Scientist: How does a binder grip a surface where acidic and amide side chains mingle with aromatic rings? It has to cover the nonpolar atoms while giving the polar ones partners. That is the problem at this site on a bacterial GNAT-family acetyltransferase.

The target is: MTSPEIQISSDKAKLNIDFIHAELACKYWSIGIPRSIVETAIAHSLCFGVYLNESQIGFARVTSDVATFAYLSDVFILDQYQGQGYAKRLISEIQAHPQLQGLRRWMLMTQDAHSLYTQFGFKALAHPERAMEKNQPNIYQKQ

The starting 80-residue minibinder is: QSIIEELEEELERLFREADRITRQMIRVQRELSAVGASDSARRARLRRRFRRLMRRRNRVNRRIRRVRRELRRARRAAAQ

Predicted starting complex, target first:
């Protein structure tokens, strides 16, 4: 069985911002996110779109200084296109990006995709007692 | 028409339905973003509509998963 051909691109001009905004607004980690916040995050990040026949079906965003650190976030593939290896291809494309080589540390947070990221060398924190966060889990739902 | 063909057609219909709901969700979110802060009743109605669309798409996607399982079973049976 052959999968339909997708394209993965880091060209921000190709991004469908309305689509990305609507999808992030319903994700458990970003419920209710304002469009202006999505736009600002995209402007200050490396971004990757997943396209099937010119339609965007997925997204990922990397916050990075392109020298030492990368934080992978907002990764999604539309549900109906899952199970065809597209998320794996997306992460592979991100890991191969020329600006993201030689970094000292990659980080991400995931509720349910550990088996995907483990394939790329991500592991639970070796020293979780050294990690701290200041979290506002309902920041977008106050309006 | 064979069971395989019936399942393939149902899957295609479900994909079209999921895509249609995605477009509706985009439209509602655009409208919600345009509503002024003082119009809280309209914002609440739009948020409820967005959640209903989310739930509908989730149901469609659960159906897609079921049809895919049935299709795999039917294809294995036909190959024997």
């Amino acid at each position: 069985m052959t999968s339909p051909e997708i394209q993965i691109s880091s060209d921000k001009a190709k991004l469908n911002i309305d689509f990305i905004h609507a999808e992030l607004a319903c994700k458990y980690w970003s419920i209710g996110i304002p469009r202006s916040i999505v736009e600002t995050a995209i402007a200050h990040s490396l971004c990757f779109g997943v396209y099937l026949n010119e339609s965007q079906i997925g997204f990922a965003r990397v916050t990075s200084d392109v020298a030492t650190f990368a934080y992978l976030s907002d990764v999604f593939i539309l549900d109906q296109y899952q199970g065809q290896g597209y998320a794996k291809r997306l992460i592979s494309e991100i890991q191969a990006h020329p600006q993201l080589q030689g970094l000292r540390r990659w980080m991400l947070m995931t509720q349910d995709a550990h088996s995907l990221y483990t394939q790329f060398g991500f592991k639970a924190l070796a020293h979780p007692e050294r990690a701290m966060e200041k979290n506002q889990p309902n920041i977008y739902q106050k309006q | 028409q064979s069971i395989i063909e019936e399942l393939e057609e149902e899957l295609e219909r479900l994909f079209r339905e999921a895509d249609r709901i995605t477009r509706q969700m985009i439209r509602v979110q655009r409208e919600l973003s345009a509503v002024g802060a003082s119009d809280s009743a309209r914002r609440a109605r739009l948020r409820r509509r967005f959640r209903r669309l989310m739930r509908r798409r989730n149901r469609v996607n659960r159906r897609i998963r079921r049809v895919r399982r049935e299709l795999r079973r039917a294809r294995r049976a036909a190959a024997q």

Colleague: It lays two helices against the target's helical and loop residues. Every structure and effect here comes from computational prediction, not measurement.

Scientist: Is it true that the binder's Q29Y mutant is predicted to bind more poorly than the start?

Colleague: Yes, far more poorly. Q29, on helix 1, rests against target H21 and A22. With tyrosine the binder has no reliable placement, perhaps because the ring is too bulky.

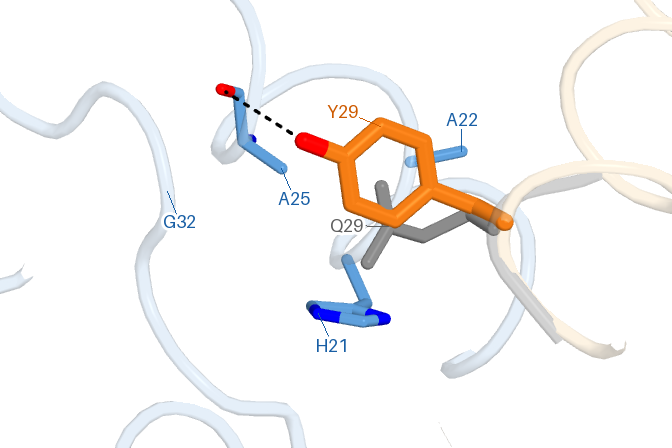
Q29Y, with the old side chain gray, the new one orange, and target H21, A22, A25 and G32 blue. Dashes in these pictures mark polar contacts in a single prediction; the description keeps to bonds found in a majority of the models.

Scientist: Does D19F lose predicted affinity?

Colleague: Yes, it does. D19, on helix 1, hydrogen-bonds to target Q80, whereas phenylalanine finds no lasting partner. The binder shifts, gaining contacts with target D79, C26 and R35 but losing others with Y81, F19 and A22.

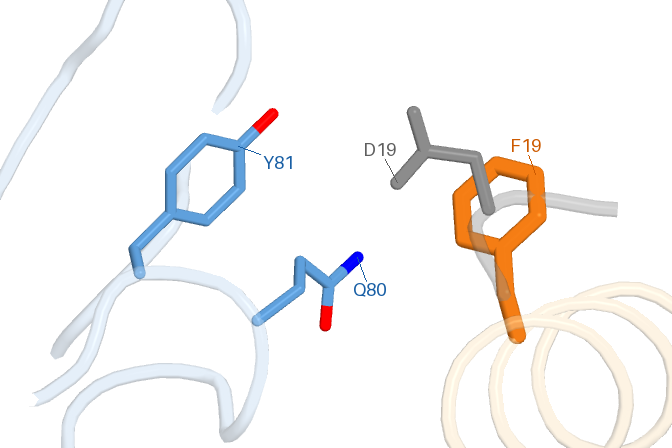
D19F beside target Q80 and Y81.

Scientist: Would you expect D19M to destabilise the complex?

Colleague: No, predicted stability stays about the same. Methionine only grazes target L78 and Q80, and the binder shifts again. New packing, including binder M25 against target A22 and C26, may offset the lost hydrogen bond. The start remains the current lead.

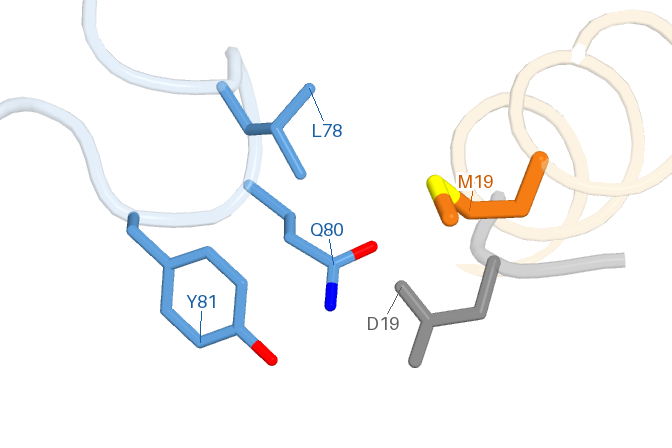
D19M with target L78, Q80 and Y81.

Scientist: Does T22R improve modelled binding?

Colleague: No, it is far worse. T22, on helix 1, lies against target F19, and the mutant has no dependable pose. A long, charged side chain probably fits poorly beside that ring.

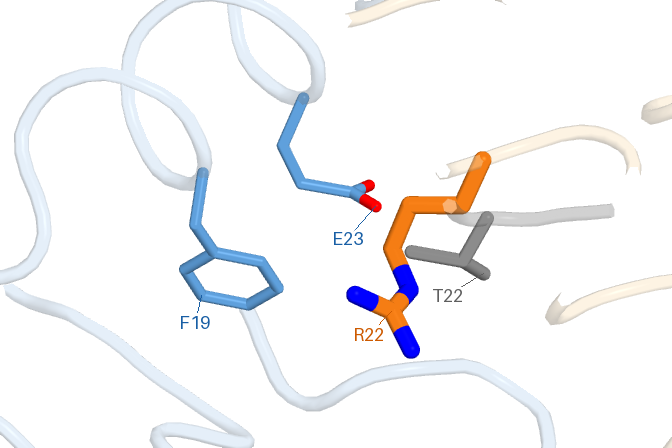
T22R near target F19 and E23.

Scientist: Weaker or stronger with I26T?

Colleague: Stronger, by prediction, and it becomes the current lead. Threonine keeps this helix 1 position against target D18 and F19. Elsewhere, binder D19 gains a hydrogen bond to target Y81, binder F50 reaches target A22, and binder R65 forms a salt bridge with target D79. The smaller side chain may let the helices settle closer.

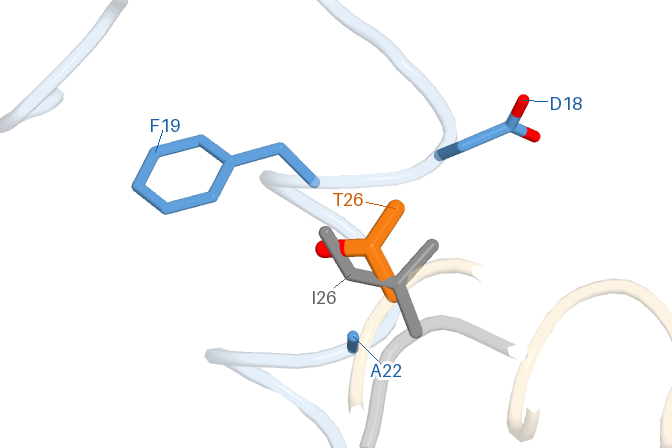
I26T with target D18, F19 and A22.

Scientist: Is R51W predicted to bind more poorly than that new lead?

Colleague: Yes, by a wide margin. R51, on helix 2, has no persistent target contact, yet the mutant cannot be placed with confidence. The contacts don't explain this.

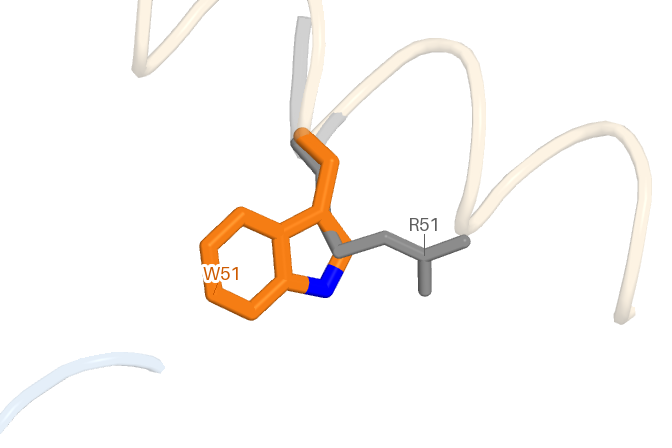
R51W laid onto the earlier design's pose, with no target residue close enough to draw.

Scientist: Does E12D cost affinity?

Colleague: No, computed affinity is preserved. Neither acid engages the target steadily from this helix 1 position, and the replacement is not kept.

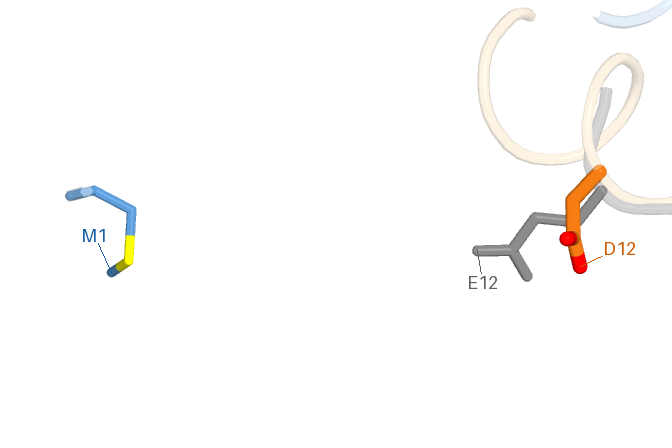
E12D and target M1.

Scientist: Should R43K make the complex less stable?

Colleague: No, expected stability is similar. This helix 2 position stays positive and without a steady target partner. Binder T22 picks up target L78, but the current lead is unchanged.

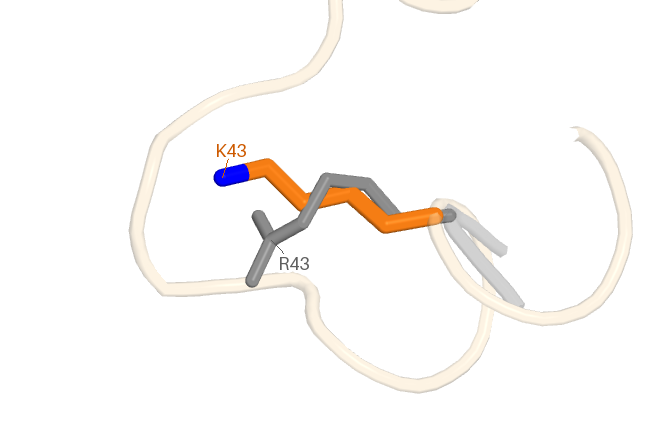
R43K, with no target residue near enough to show.

Scientist: Does M54F make it bind better?

Colleague: No, predicted binding is far worse. Methionine and phenylalanine both meet target C26 from helix 2, so the contacts alone give no reason. A flexible chain may fit there better than a rigid ring.

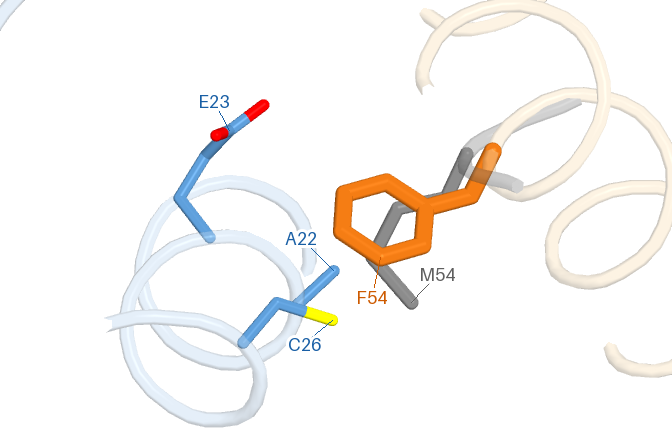
M54F, with the old binder laid onto the new pose, beside target A22, E23 and C26.

Scientist: Is N61R weaker or stronger?

Colleague: Much weaker in the prediction. N61, on helix 2, nestles against target D79 and Q80 and hydrogen-bonds to the Q80 backbone. Arginine leaves the pose uncertain, suggesting that the short amide's geometry matters more than a positive charge near D79.

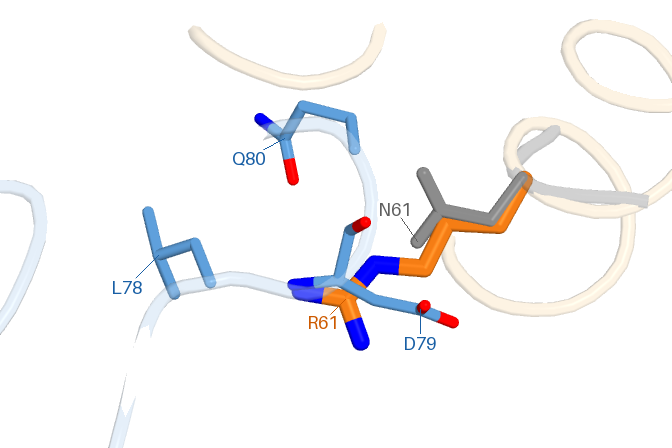
N61R laid onto the earlier design's pose, with target L78, D79 and Q80.

Scientist: Would it be fair to expect poorer binding from F50D?

Colleague: Yes, far poorer binding is predicted. F50, on helix 2, covers target A22 and C26, and no convincing pose emerges with aspartate. It probably removes nonpolar packing and puts a charge where shedding water is costly.

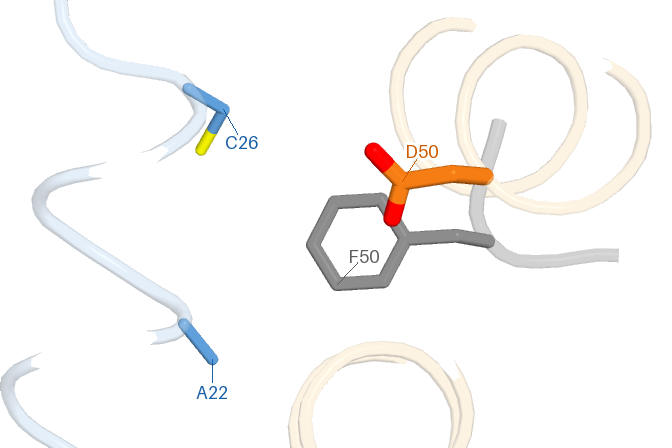
F50D beside target A22 and C26.

Scientist: Is affinity lost with F15I?

Colleague: No, predicted affinity rises, and this mutant, which retains I26T, becomes the current lead. On helix 1, phenylalanine touches target Q80 and Y81, while isoleucine keeps only Y81. Binder E8, D19 and T22 gain packing against target M1, Y81 and L78 respectively, though binder R65 loses its salt bridge. A more compact hydrophobic group may let its neighbours seat better.

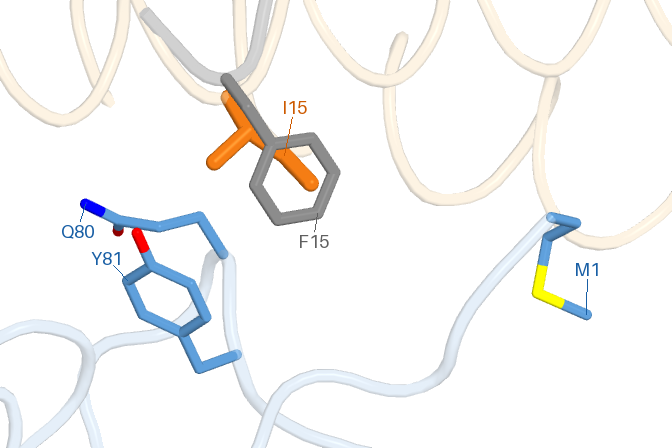
F15I with target M1, Q80 and Y81.

Scientist: Would R68I destabilise the complex?

Colleague: Yes, severely, according to the prediction. R68, on helix 2, hydrogen-bonds to the backbone of target Q80 and Q82 and leans on Q84. Isoleucine's side chain cannot make those bonds, which may be why no clear pose remains.

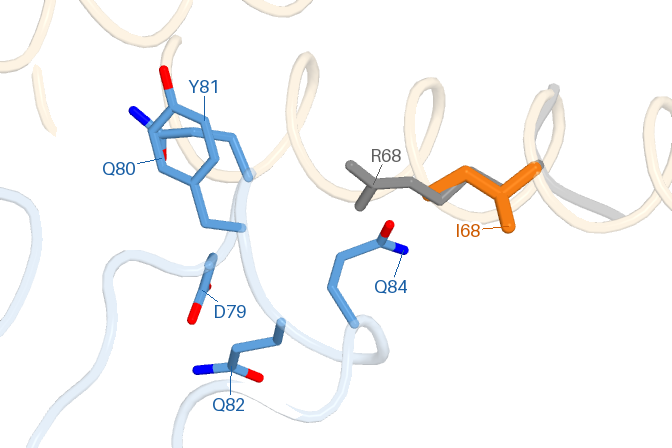
R68I laid onto the earlier design's pose, with target D79, Q80, Y81, Q82 and Q84.

Scientist: Does N58Q help binding?

Colleague: No, modelled binding falls sharply. N58, on helix 2, has no steady partner on the target, yet one extra methylene leaves the binder's placement in doubt. The contacts offer no explanation.

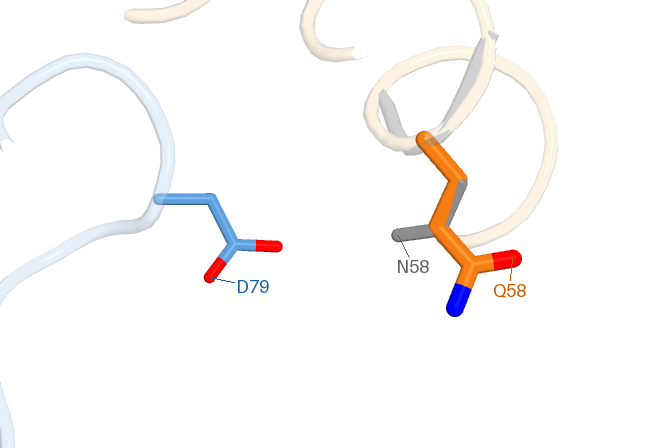
N58Q laid onto the earlier design's pose, with target D79.

Scientist: And D19E, weaker or stronger?

Colleague: Far weaker, as computed. In the current lead, D19 hydrogen-bonds to target Q80 and Y81. Glutamate keeps the bond and packing with Y81 but loses Q80. Binder T22 also loses its bond to Q80, and binder E8 and F50 lose target M1 and C26 respectively. With charge unchanged, the extra length probably upsets this network. Methionine's tolerance here comes in the starting design, with a shifted pose.

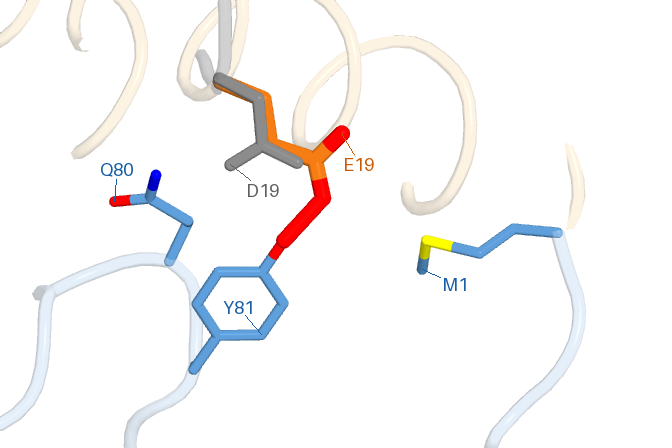
D19E near target M1, Q80 and Y81.

Scientist: Is I15H expected to bind more poorly than the current lead?

Colleague: Yes, it is. Histidine touches target Q80 as well as Y81, as phenylalanine does, but binder E8, I64 and R68 lose their packing against target M1, Q80 and Q84 respectively. Both rings fare worse than isoleucine, so a ring here may crowd the target loop.

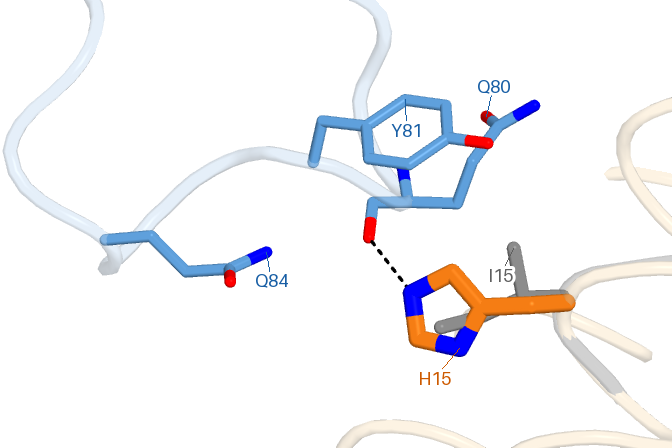
I15H with target Q80, Y81 and Q84.

Scientist: Does R75V give up any affinity?

Colleague: No, predicted affinity is about the same. R75, on helix 2, only brushes target M1, and valine makes no lasting contact. Binder E8 also loses M1, suggesting that contact matters little. The replacement is not carried forward.

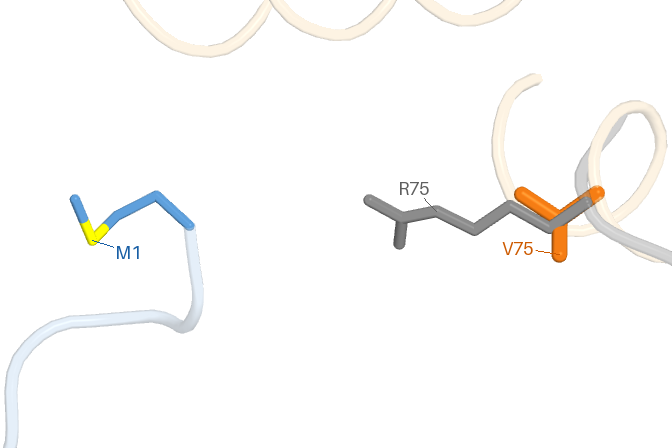
R75V and target M1.

Scientist: Which design is best overall?

Colleague: The one with F15I+I26T. Its modelled interface is confident, and it is predicted to bind far better than the start.

Its sequence is: QSIIEELEEELERLIREADRITRQMTRVQRELSAVGASDSARRARLRRRFRRLMRRRNRVNRRIRRVRRELRRARRAAAQ

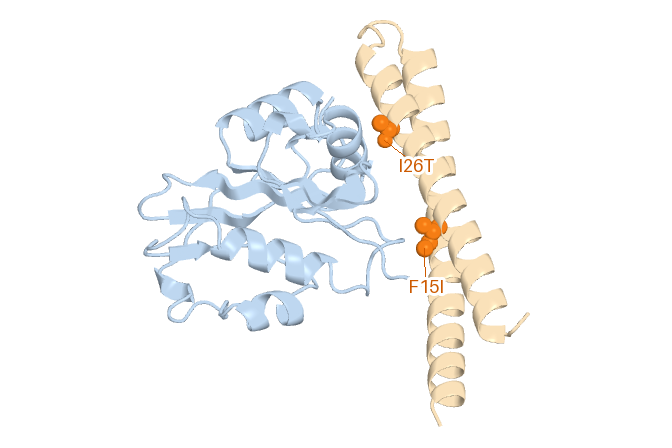
The whole final complex, with the target pale blue, the binder pale orange, and the side chains changed by F15I+I26T as orange spheres.

Scientist: So what does this target want from a binder?

Colleague: The predictions favor compact side chains on helix 1: isoleucine at 15 against target Y81, and threonines at 22 and 26 around target F19. They also favor precise hydrogen bonding around target Q80, supplied by binder D19, T22, N61 and R68, with N61 and R68 reaching the loop's backbone.

On the target's helical surface, they favor nonpolar cover for C26 from binder F50 and M54, and binder Q29 against target H21 and A22. Binder R30 and R57 form salt bridges with target D18 and E23 respectively, though no mutant tests them.

They disfavor rings at binder positions 15, 29 and 54, phenylalanine or glutamate at 19, arginine at 22 or 61, aspartate at 50, and isoleucine at 68. They also favor keeping R51 and N58, since a position without steady target contact is not always free to change.